The target is a bacterial peptidyl-prolyl cis-trans isomerase.

Target sequence: MTIDAGKQYTATIETEKGNMVVELFAKDVPKTVNNFVFLAREGFYDGSTFHRVIPGFMAQGGDPTGTGMGNAGYRFDDEFTEHKHEAGTLSMANSGPNTNSAQFFITFTPQHGLDNKHSVFGQLIEGMDVLESLTPRDPSKNPQFTGDKILRVTIEEK

Starting nanobody, numbered sequentially along its chain: QVQLVESGGALVQPGGSLRLSCAASGFISGFIWARWYRQAPGKEREWVAGINYGNGFTSYEDSVKGRFTISRDDARNTVYLQMNSLKPEDTAVYYCAKAMILSPGEAKKYWGQGTQVTVSS

The two are predicted to dock like this:
């Protein structure tokens, strides 16, 4: 555990379209927040993309390869809490129970069908306009362009 | 044992060019990035350039942008820093670093001993 769960954590996701600032629920979701903070501080997300952006649903990123198959080389267990998928919710992508790695998504709208299936670990507090400006991209349509780039993710601890 | 060895540091005149190399001994895979750092006398070590292995993304400190280029040759397990239009303020010991993730929350970083670059008229 590299975070202090008693402290407040925010992340700035710097993109080609501008910055998004998210509050991380370190107290309530410590393992998942620790993983995200660790990967961000290592520069794991630098140069990755929002490779799947489905209007009205969510924007997904955190795969350095941009294919949807990339991960951090490990899996870890789900962390389900009272936090629900509202608009601007930061949550972990997965491929079923207890398959969290590096990929995450931010919801455009409430997505309560995902509650207790994906670990919610943060909330967008600035940059909803940036989120909404991300280029729609559906990998199932075999797009011929890359998703909008995440230039870096910086962490503020207070 | 994995060791990083930098080479290519030299004394050059302002406006000159150098190419630094960082070779890893032994076969090892799974690095997530390679980075160059430098440390001038009396100063803290500062990041200069980086390359991410997963996507090839390169990044540079502002003062070297447009003059320095990081690249890699995976077949030789080597990372390069091409330094053009060198200035006296580029004088420093240059260090190569590479990292891999071992487990959640744990990274292993490898450092070389450094190579001296001196830019002097």
């Amino acid at each position: 555990m590299t975070i202090d769960a008693g402290k407040q954590y925010t992340a700035t996701i710097e993109t080609e379209k501008g910055n998004m600032v998210v509050e991380l629920f370190a107290k309530d979701v410590p393992k998942t927040v620790n993983n995200f903070v660790f990967l961000a501080r290592e520069g794991f997300y630098d140069g990755s993309t929002f490779h799947r952006v489905i209007p009205g649903f969510m924007a997904q990123g955190g795969d350095p390869t941009g294919t949807g198959m990339g991960n951090a080389g490990y899996r870890f267990d789900d962390e389900f809490t009272e936090h629900k998928h509202e608009a601007g919710t930061l949550s972990m992508a997965n491929s079923g129970p207890n398959t969290n790695s590096a990929q995450f998504f931010i919801t455009f709208t409430p997505q309560h069908g995902l509650d207790n299936k994906h670990s919610v670990f943060g909330q967008l507090i600035e940059g909803m306009d940036v989120l909404e400006s991300l280029t729609p991209r559906d990998p199932s349509k075999n797009p011929q362009f890359t998703g909008d780039k995440i230039l870096r993710v910086t962490i503020e601890e207070k | 044992q994995v060791q990083l060895v930098e080479s290519g540091g030299a004394l050059v005149q302002p406006g000159g060019s150098l190419r630094l190399s960082c070779a890893a001994s032994g076969f090892i895979s799974g690095f997530i990035w390679a980075r160059w750092y430098r440390q001038a006398p009396g100063k803290e070590r500062e990041w200069v350039a980086g390359i991410n292995y997963g996507n090839g993304f390169t990044s540079y400190e502002d003062s070297v942008k447009g003059r320095f280029t990081i690249s890699r040759d995976d077949a030789r397990n080597t990372v390069y820093l091409q330094m053009n239009s060198l200035k006296p303020e580029d004088t420093a010991v240059y260090y190569c670093a590479k990292a891999m993730i071992l487990s959640p929350g744990e990274a292993k970083k490898y450092w070389g001993q450094g190579t001296q670059v001196t830019v002097s008229s």

All the structures and binding outcomes that follow are computed predictions, with no measurement behind them.

## Round 1: Arg35 to Lys

Q: What happens when the binder's Arg35, in CDR1, becomes Lys?

A: Predicted binding stays about the same, and the starting sequence remains the working design. Arg35 hydrogen-bonds to the backbone of target Glu42. Lys finds no lasting partner, though binder Asn52 gains a hydrogen bond to the backbone of target Phe44. A long, positive side chain may matter more here than the particular bond Arg makes.

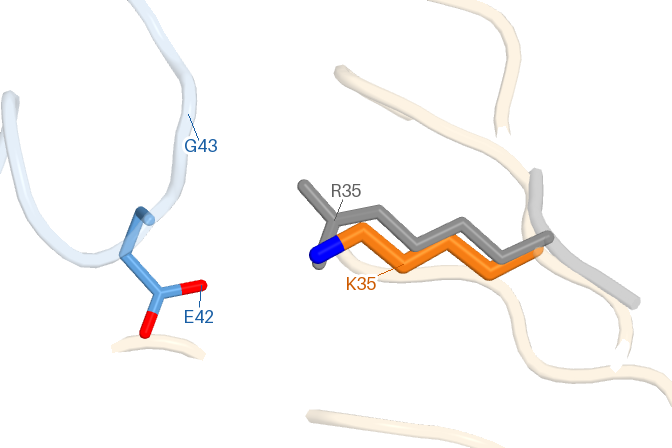
Arg35 to Lys, with the old side chain in gray, the new one in orange, and target Glu42 and Gly43 in blue. In every panel, a dashed line is a polar contact in that particular model; the text goes by what most predictions agree on, which may be fewer bonds.

## Round 2: Asn55 to Tyr

Q: In CDR2, how does the binder respond to changing Asn55 to Tyr?

A: This variant is expected to be a weaker binder, so Asn stays. Asn55 lies against target Gly47 and hydrogen-bonds to the backbone of Asp46, Gly47 and Pro64. With Tyr, the complex cannot be modelled reliably. A bulky ring probably cannot reproduce the close fit of a small amide against the target's main chain.

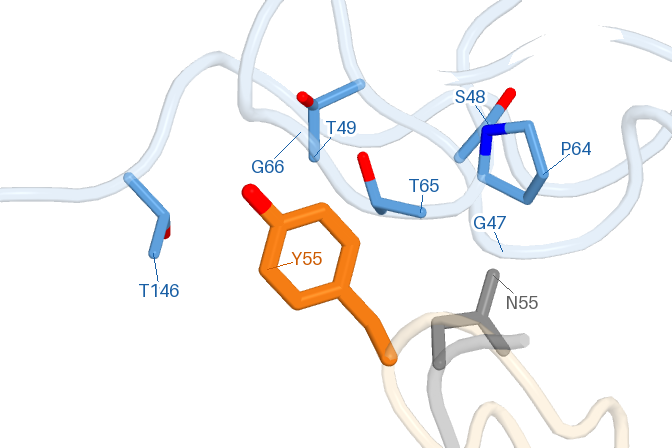
Asn55 to Tyr, with target residues including Gly47, Ser48, Pro64 and Thr65.

## Round 3: Phe57 to His

Q: Suppose Phe57, also in the binder's CDR2, becomes His. What follows?

A: Little change in binding is expected, and the working design keeps Phe. Phe57 rests against target Asp46, Gly47, Lys149 and Leu151. His holds only Asp46 and Gly47, and binder Ala107 loses touch with target Glu42. A smaller, more polar ring seems able to do the essential job.

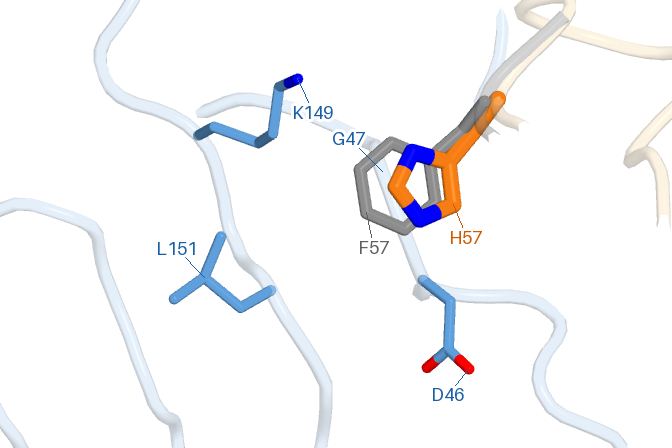
Phe57 to His, beside target Asp46, Gly47, Lys149 and Leu151.

## Round 4: Phe57 to Thr

Q: And if the binder's Phe57 becomes Thr?

A: A much weaker binder is expected, and the replacement is dropped. No dependable binding arrangement emerges, so we can reason only from what Phe did. Short, branched Thr probably cannot cover target Asp46 and Gly47 as the flat rings of Phe and His do.

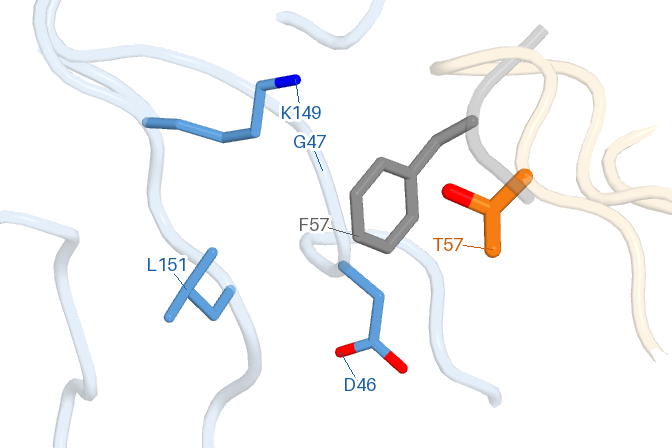
Phe57 to Thr, with target Asp46, Gly47, Lys149 and Leu151.

## Round 5: Arg35 to Glu

Q: Back in CDR1, what does changing binder Arg35 to Glu do?

A: It gives what is expected to be a far weaker binder, so Arg remains. The prediction no longer places the nanobody with any certainty. Glu cannot donate the hydrogen bond that Arg offers the backbone of target Glu42, and its negative charge may be repelled by that acidic residue.

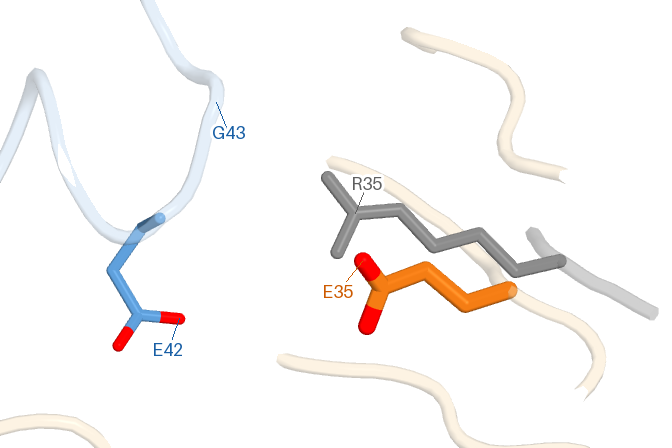
Arg35 to Glu, near target Glu42 and Gly43.

## Round 6: Arg35 to Asp

Q: How about binder Arg35 to Asp, a shorter acid?

A: This too is expected to be a much weaker binder and is set aside. Where Arg reached the backbone of target Glu42, Asp yields no trustworthy complex to inspect. Since both acids fare badly while Lys is tolerated, charge is a likely cause.

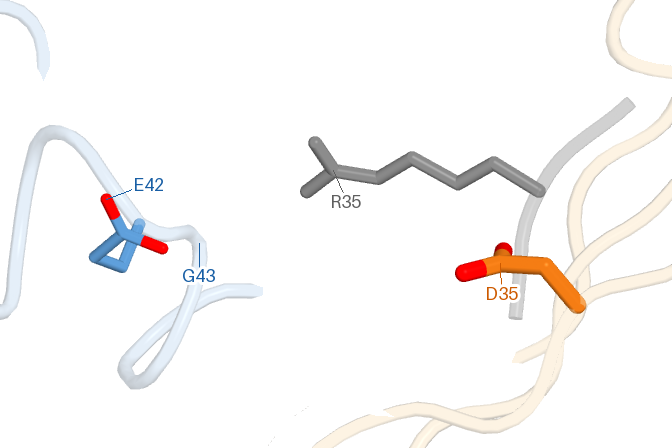
Arg35 to Asp, with target Glu42 and Gly43.

## Round 7: Ala107 to Glu

Q: Moving to CDR3, what comes of changing binder Ala107 to Glu?

A: The result is expected to be a weaker binder, and Ala is retained. Its methyl group sits against target Phe38 and Glu42, whereas the Glu variant has no clearly defined bound position. Extra bulk and a negative charge beside target Glu42 could both contribute.

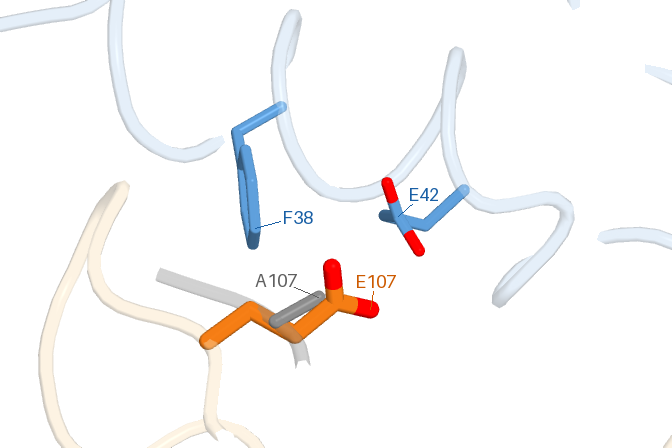
Ala107 to Glu, beside target Phe38 and Glu42.

## Round 8: Pro104 to Glu

Q: In the same binder loop, what would you expect from Pro104 to Glu?

A: This variant is expected to be a much stronger binder, and it becomes the working design. Pro104 touches target Tyr74, while Glu lies against both Tyr74 and Phe76. Its longer side chain may cover this aromatic patch better, or removing Pro may let the loop settle differently. The gain comes even though binder Arg35 loses its hydrogen bond to the backbone of target Glu42.

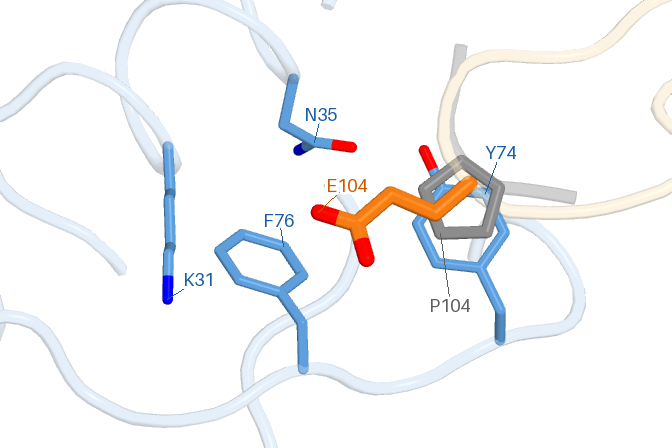
Pro104 to Glu, with target Lys31, Asn35, Tyr74 and Phe76.

## Round 9: Phe57 to Leu

Q: With Glu104 now in the binder, how does changing its Phe57 to Leu turn out?

A: We should expect a far weaker binder, so Phe stays. Phe spans target Asp46, Gly47, Lys149 and Leu151, but Leu leaves the docking uncertain. Given that His is tolerated and Thr is not, this surface appears to need a flat aromatic ring more than it needs hydrophobicity.

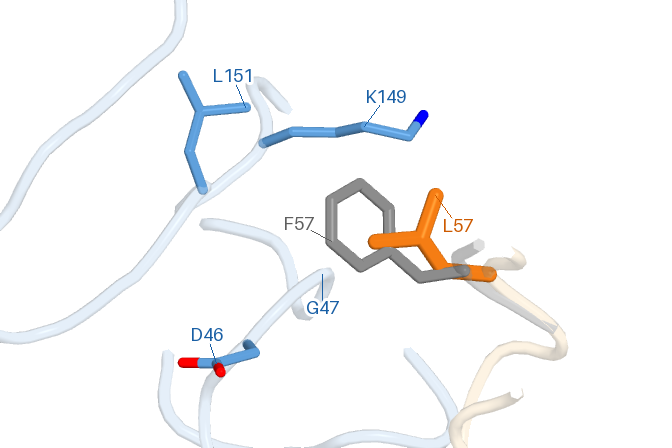
Phe57 to Leu, near target Asp46, Gly47, Lys149 and Leu151.

## Round 10: Ile101 to Met

Q: What is the effect of Ile101 to Met in the binder's CDR3?

A: The Met variant is expected to be a much weaker binder and is not kept. Ile101 nestles among target Phe38, Phe44 and Tyr74, and Met loses Phe44. In CDR2, binder Asn55 gives up its bond to the backbone of target Pro64, and binder Phe57 parts from target Lys149 and Leu151.

Target Glu42 gains a hydrogen bond from binder Trp33 and a salt bridge with binder Lys109, but these do not compensate. The branched shape of Ile may help seat the whole interface.

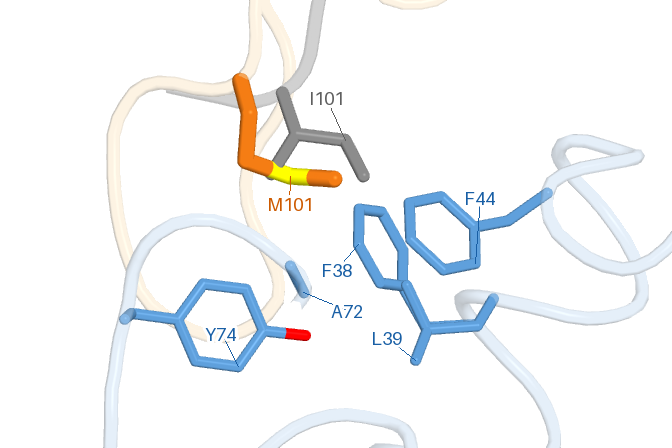
Ile101 to Met, with target residues including Phe38, Phe44 and Tyr74.

## Round 11: Gly54 to Leu

Q: What if Gly54, in the binder's CDR2, becomes Leu?

A: A stronger binder is expected, and Leu54 joins Glu104 in the working design. Gly only grazes target Pro64 and Thr65, whereas Leu presses against Phe44 and Pro64, plausibly filling a hydrophobic space that was vacant. Binder Arg35 and Asn52 also gain hydrogen bonds to the backbone of target Glu42 and Phe44, respectively, and binder Lys109 forms a salt bridge with target Glu42.

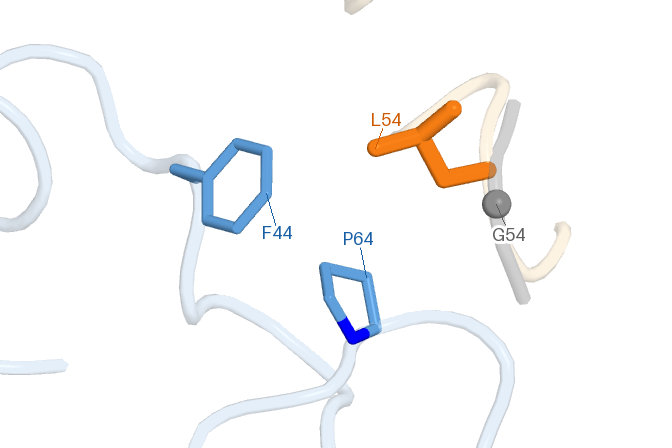
Gly54 to Leu, beside target Phe44 and Pro64.

## Round 12: Ile28 to Val

Q: How does the binder fare with Ile28 to Val in CDR1?

A: It is expected to bind about as well as before, and Ile28 is left in place. Neither side chain makes a persistent contact with the target, which is probably why trimming a carbon matters so little.

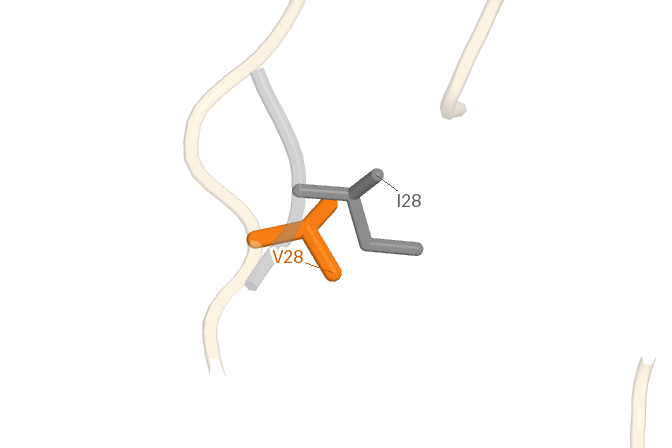
Ile28 to Val, with no target residue near enough to be drawn.

## Round 13: Ser103 to Ala

Q: What does Ser103 to Ala do in the binder's CDR3?

A: Expected binding is essentially unchanged, so the working design keeps Ser. Both residues merely brush target Phe38 and Tyr74. The Ser hydroxyl apparently adds little at the edge of this aromatic patch.

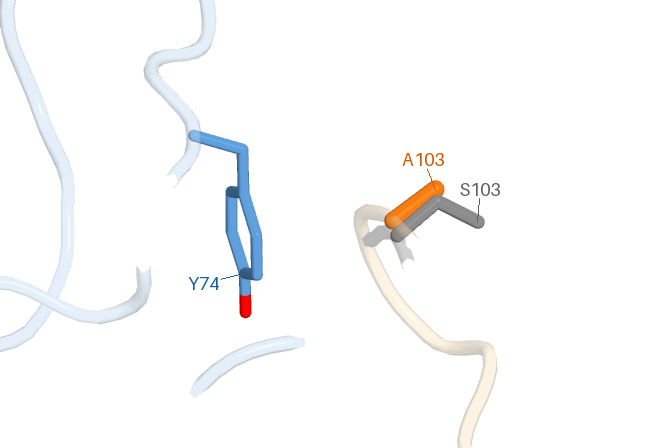
Ser103 to Ala, near target Tyr74.

## Round 14: Lys109 to Asp

Q: Further along CDR3, what happens when binder Lys109 becomes Asp?

A: The design is expected to be a far weaker binder, and Lys is retained. Lys109 forms a salt bridge with target Glu42, while Asp puts a negative charge close to that same carboxylate. Turning attraction into repulsion is the likely explanation.

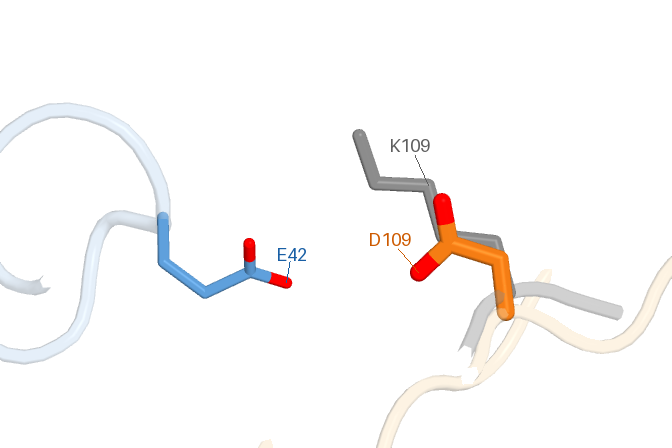
Lys109 to Asp, with target Glu42.

## Round 15: Ala107 to Phe

Q: Returning to the binder's Ala107, what follows from replacing it with Phe?

A: Phe is expected to make a much weaker binder, so Ala stays. The ring still contacts target Phe38 and Glu42, as Ala does, but binder Ile101 loses its hold on target Phe38. The larger residue may crowd out its neighbor. Together with the Glu result, this suggests a site suited to a small side chain.

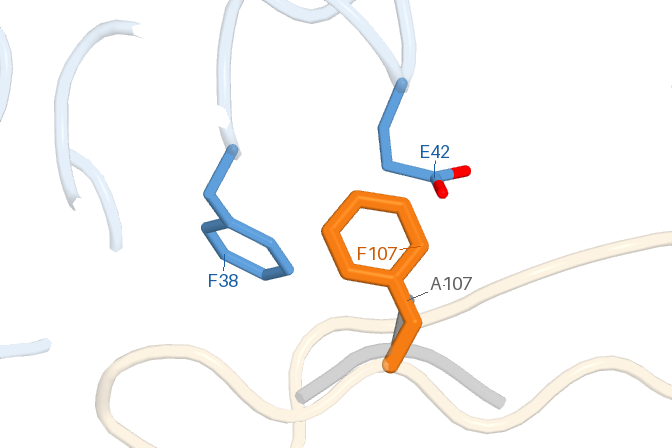
Ala107 to Phe, beside target Phe38 and Glu42.

## Round 16: Tyr53 to Leu

Q: In the binder's CDR2, what would you predict for Tyr53 to Leu?

A: This one is expected to be a stronger binder, and Leu53 is carried into the working design. Neither Tyr nor Leu stays in contact with the target, and the salt bridge from binder Lys109 to target Glu42 disappears. The contacts do not explain the improvement.

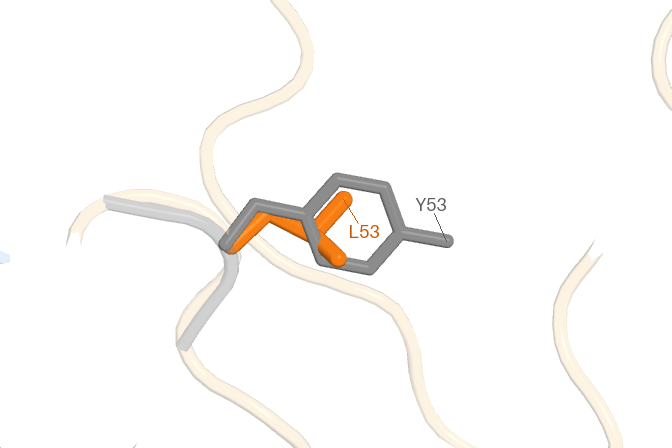
Tyr53 to Leu, with no target residue close enough to appear.

## Round 17: Arg35 to Ser

Q: What if the binder's Arg35 becomes small, uncharged Ser?

A: A far weaker binder is expected, and Arg is kept. Ser does not maintain the bond to the backbone of target Glu42. Binder Trp33 gives up a hydrogen bond to target Glu42 while gaining one to the backbone of Gly43 and contact with Asp46. Binder Asn52 also loses its bond to the backbone of target Phe44. Avoiding an acid is apparently not enough, and position 35 seems to need a long, positive side chain.

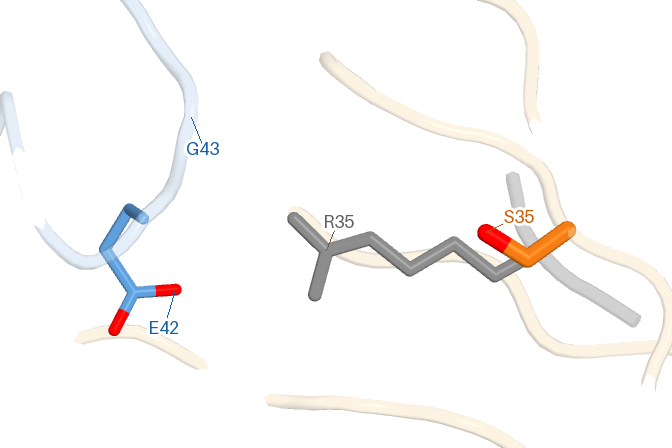
Arg35 to Ser, near target Glu42 and Gly43.

## Round 18: Trp33 to His

Q: Nearby in CDR1, how does changing binder Trp33 to His play out?

A: The variant is expected to be a comparable binder, and the working design keeps Trp. Both residues hydrogen-bond to the backbone and side chain of target Glu42, and His also leans against it. A ring with an NH donor may be the feature that counts.

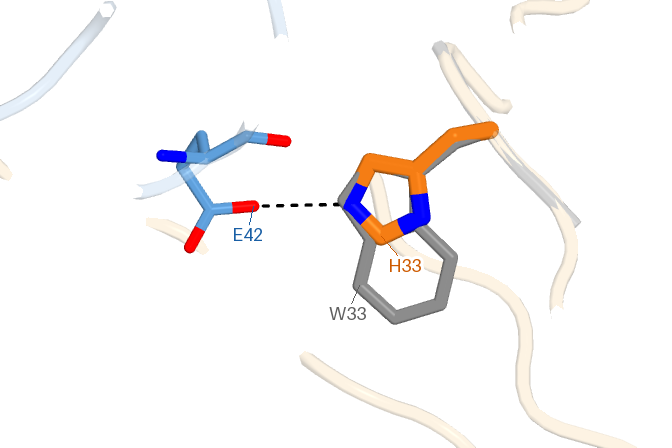
Trp33 to His, with target Glu42.

## What this target wants

The best design overall carries Tyr53 to Leu, Gly54 to Leu and Pro104 to Glu. It is expected to be a much stronger binder than the starting nanobody, and its interface is modelled with confidence.

Final sequence: QVQLVESGGALVQPGGSLRLSCAASGFISGFIWARWYRQAPGKEREWVAGINLLNGFTSYEDSVKGRFTISRDDARNTVYLQMNSLKPEDTAVYYCAKAMILSEGEAKKYWGQGTQVTVSS

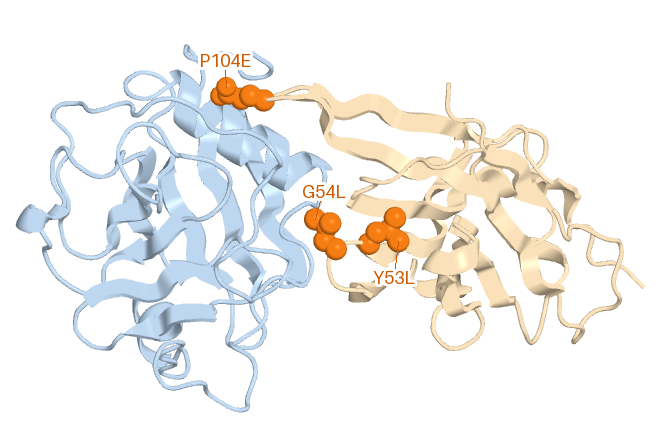
The whole final complex, with the target in pale blue, the binder in pale orange and the side chains that differ from the start as orange spheres.

The predictions favor a binder that fits closely over the target's aromatic residues. In CDR3, that means branched Ile101 against target Phe38, Phe44 and Tyr74, Glu104 along target Tyr74 and Phe76, and small Ala107 beside target Phe38 and Glu42.

In CDR2, they favor hydrophobic Leu54 against target Phe44 and Pro64, the small amides of Asn52 and Asn55 bonding to the target's backbone, and a flat ring at position 57 over target Asp46 and Gly47. Leu is preferred to Tyr at binder position 53, for reasons that remain unclear. In CDR1, facing target Glu42, they favor a hydrogen-bonding ring at position 33 and Arg or Lys at 35.

The replacements predicted to weaken binding show what to avoid in the binder: acids at 35, 107 or 109, all near target Glu42; short Ser at 35; bulky rings at 55 or 107; Met at 101; and non-aromatic residues such as Thr or Leu at 57.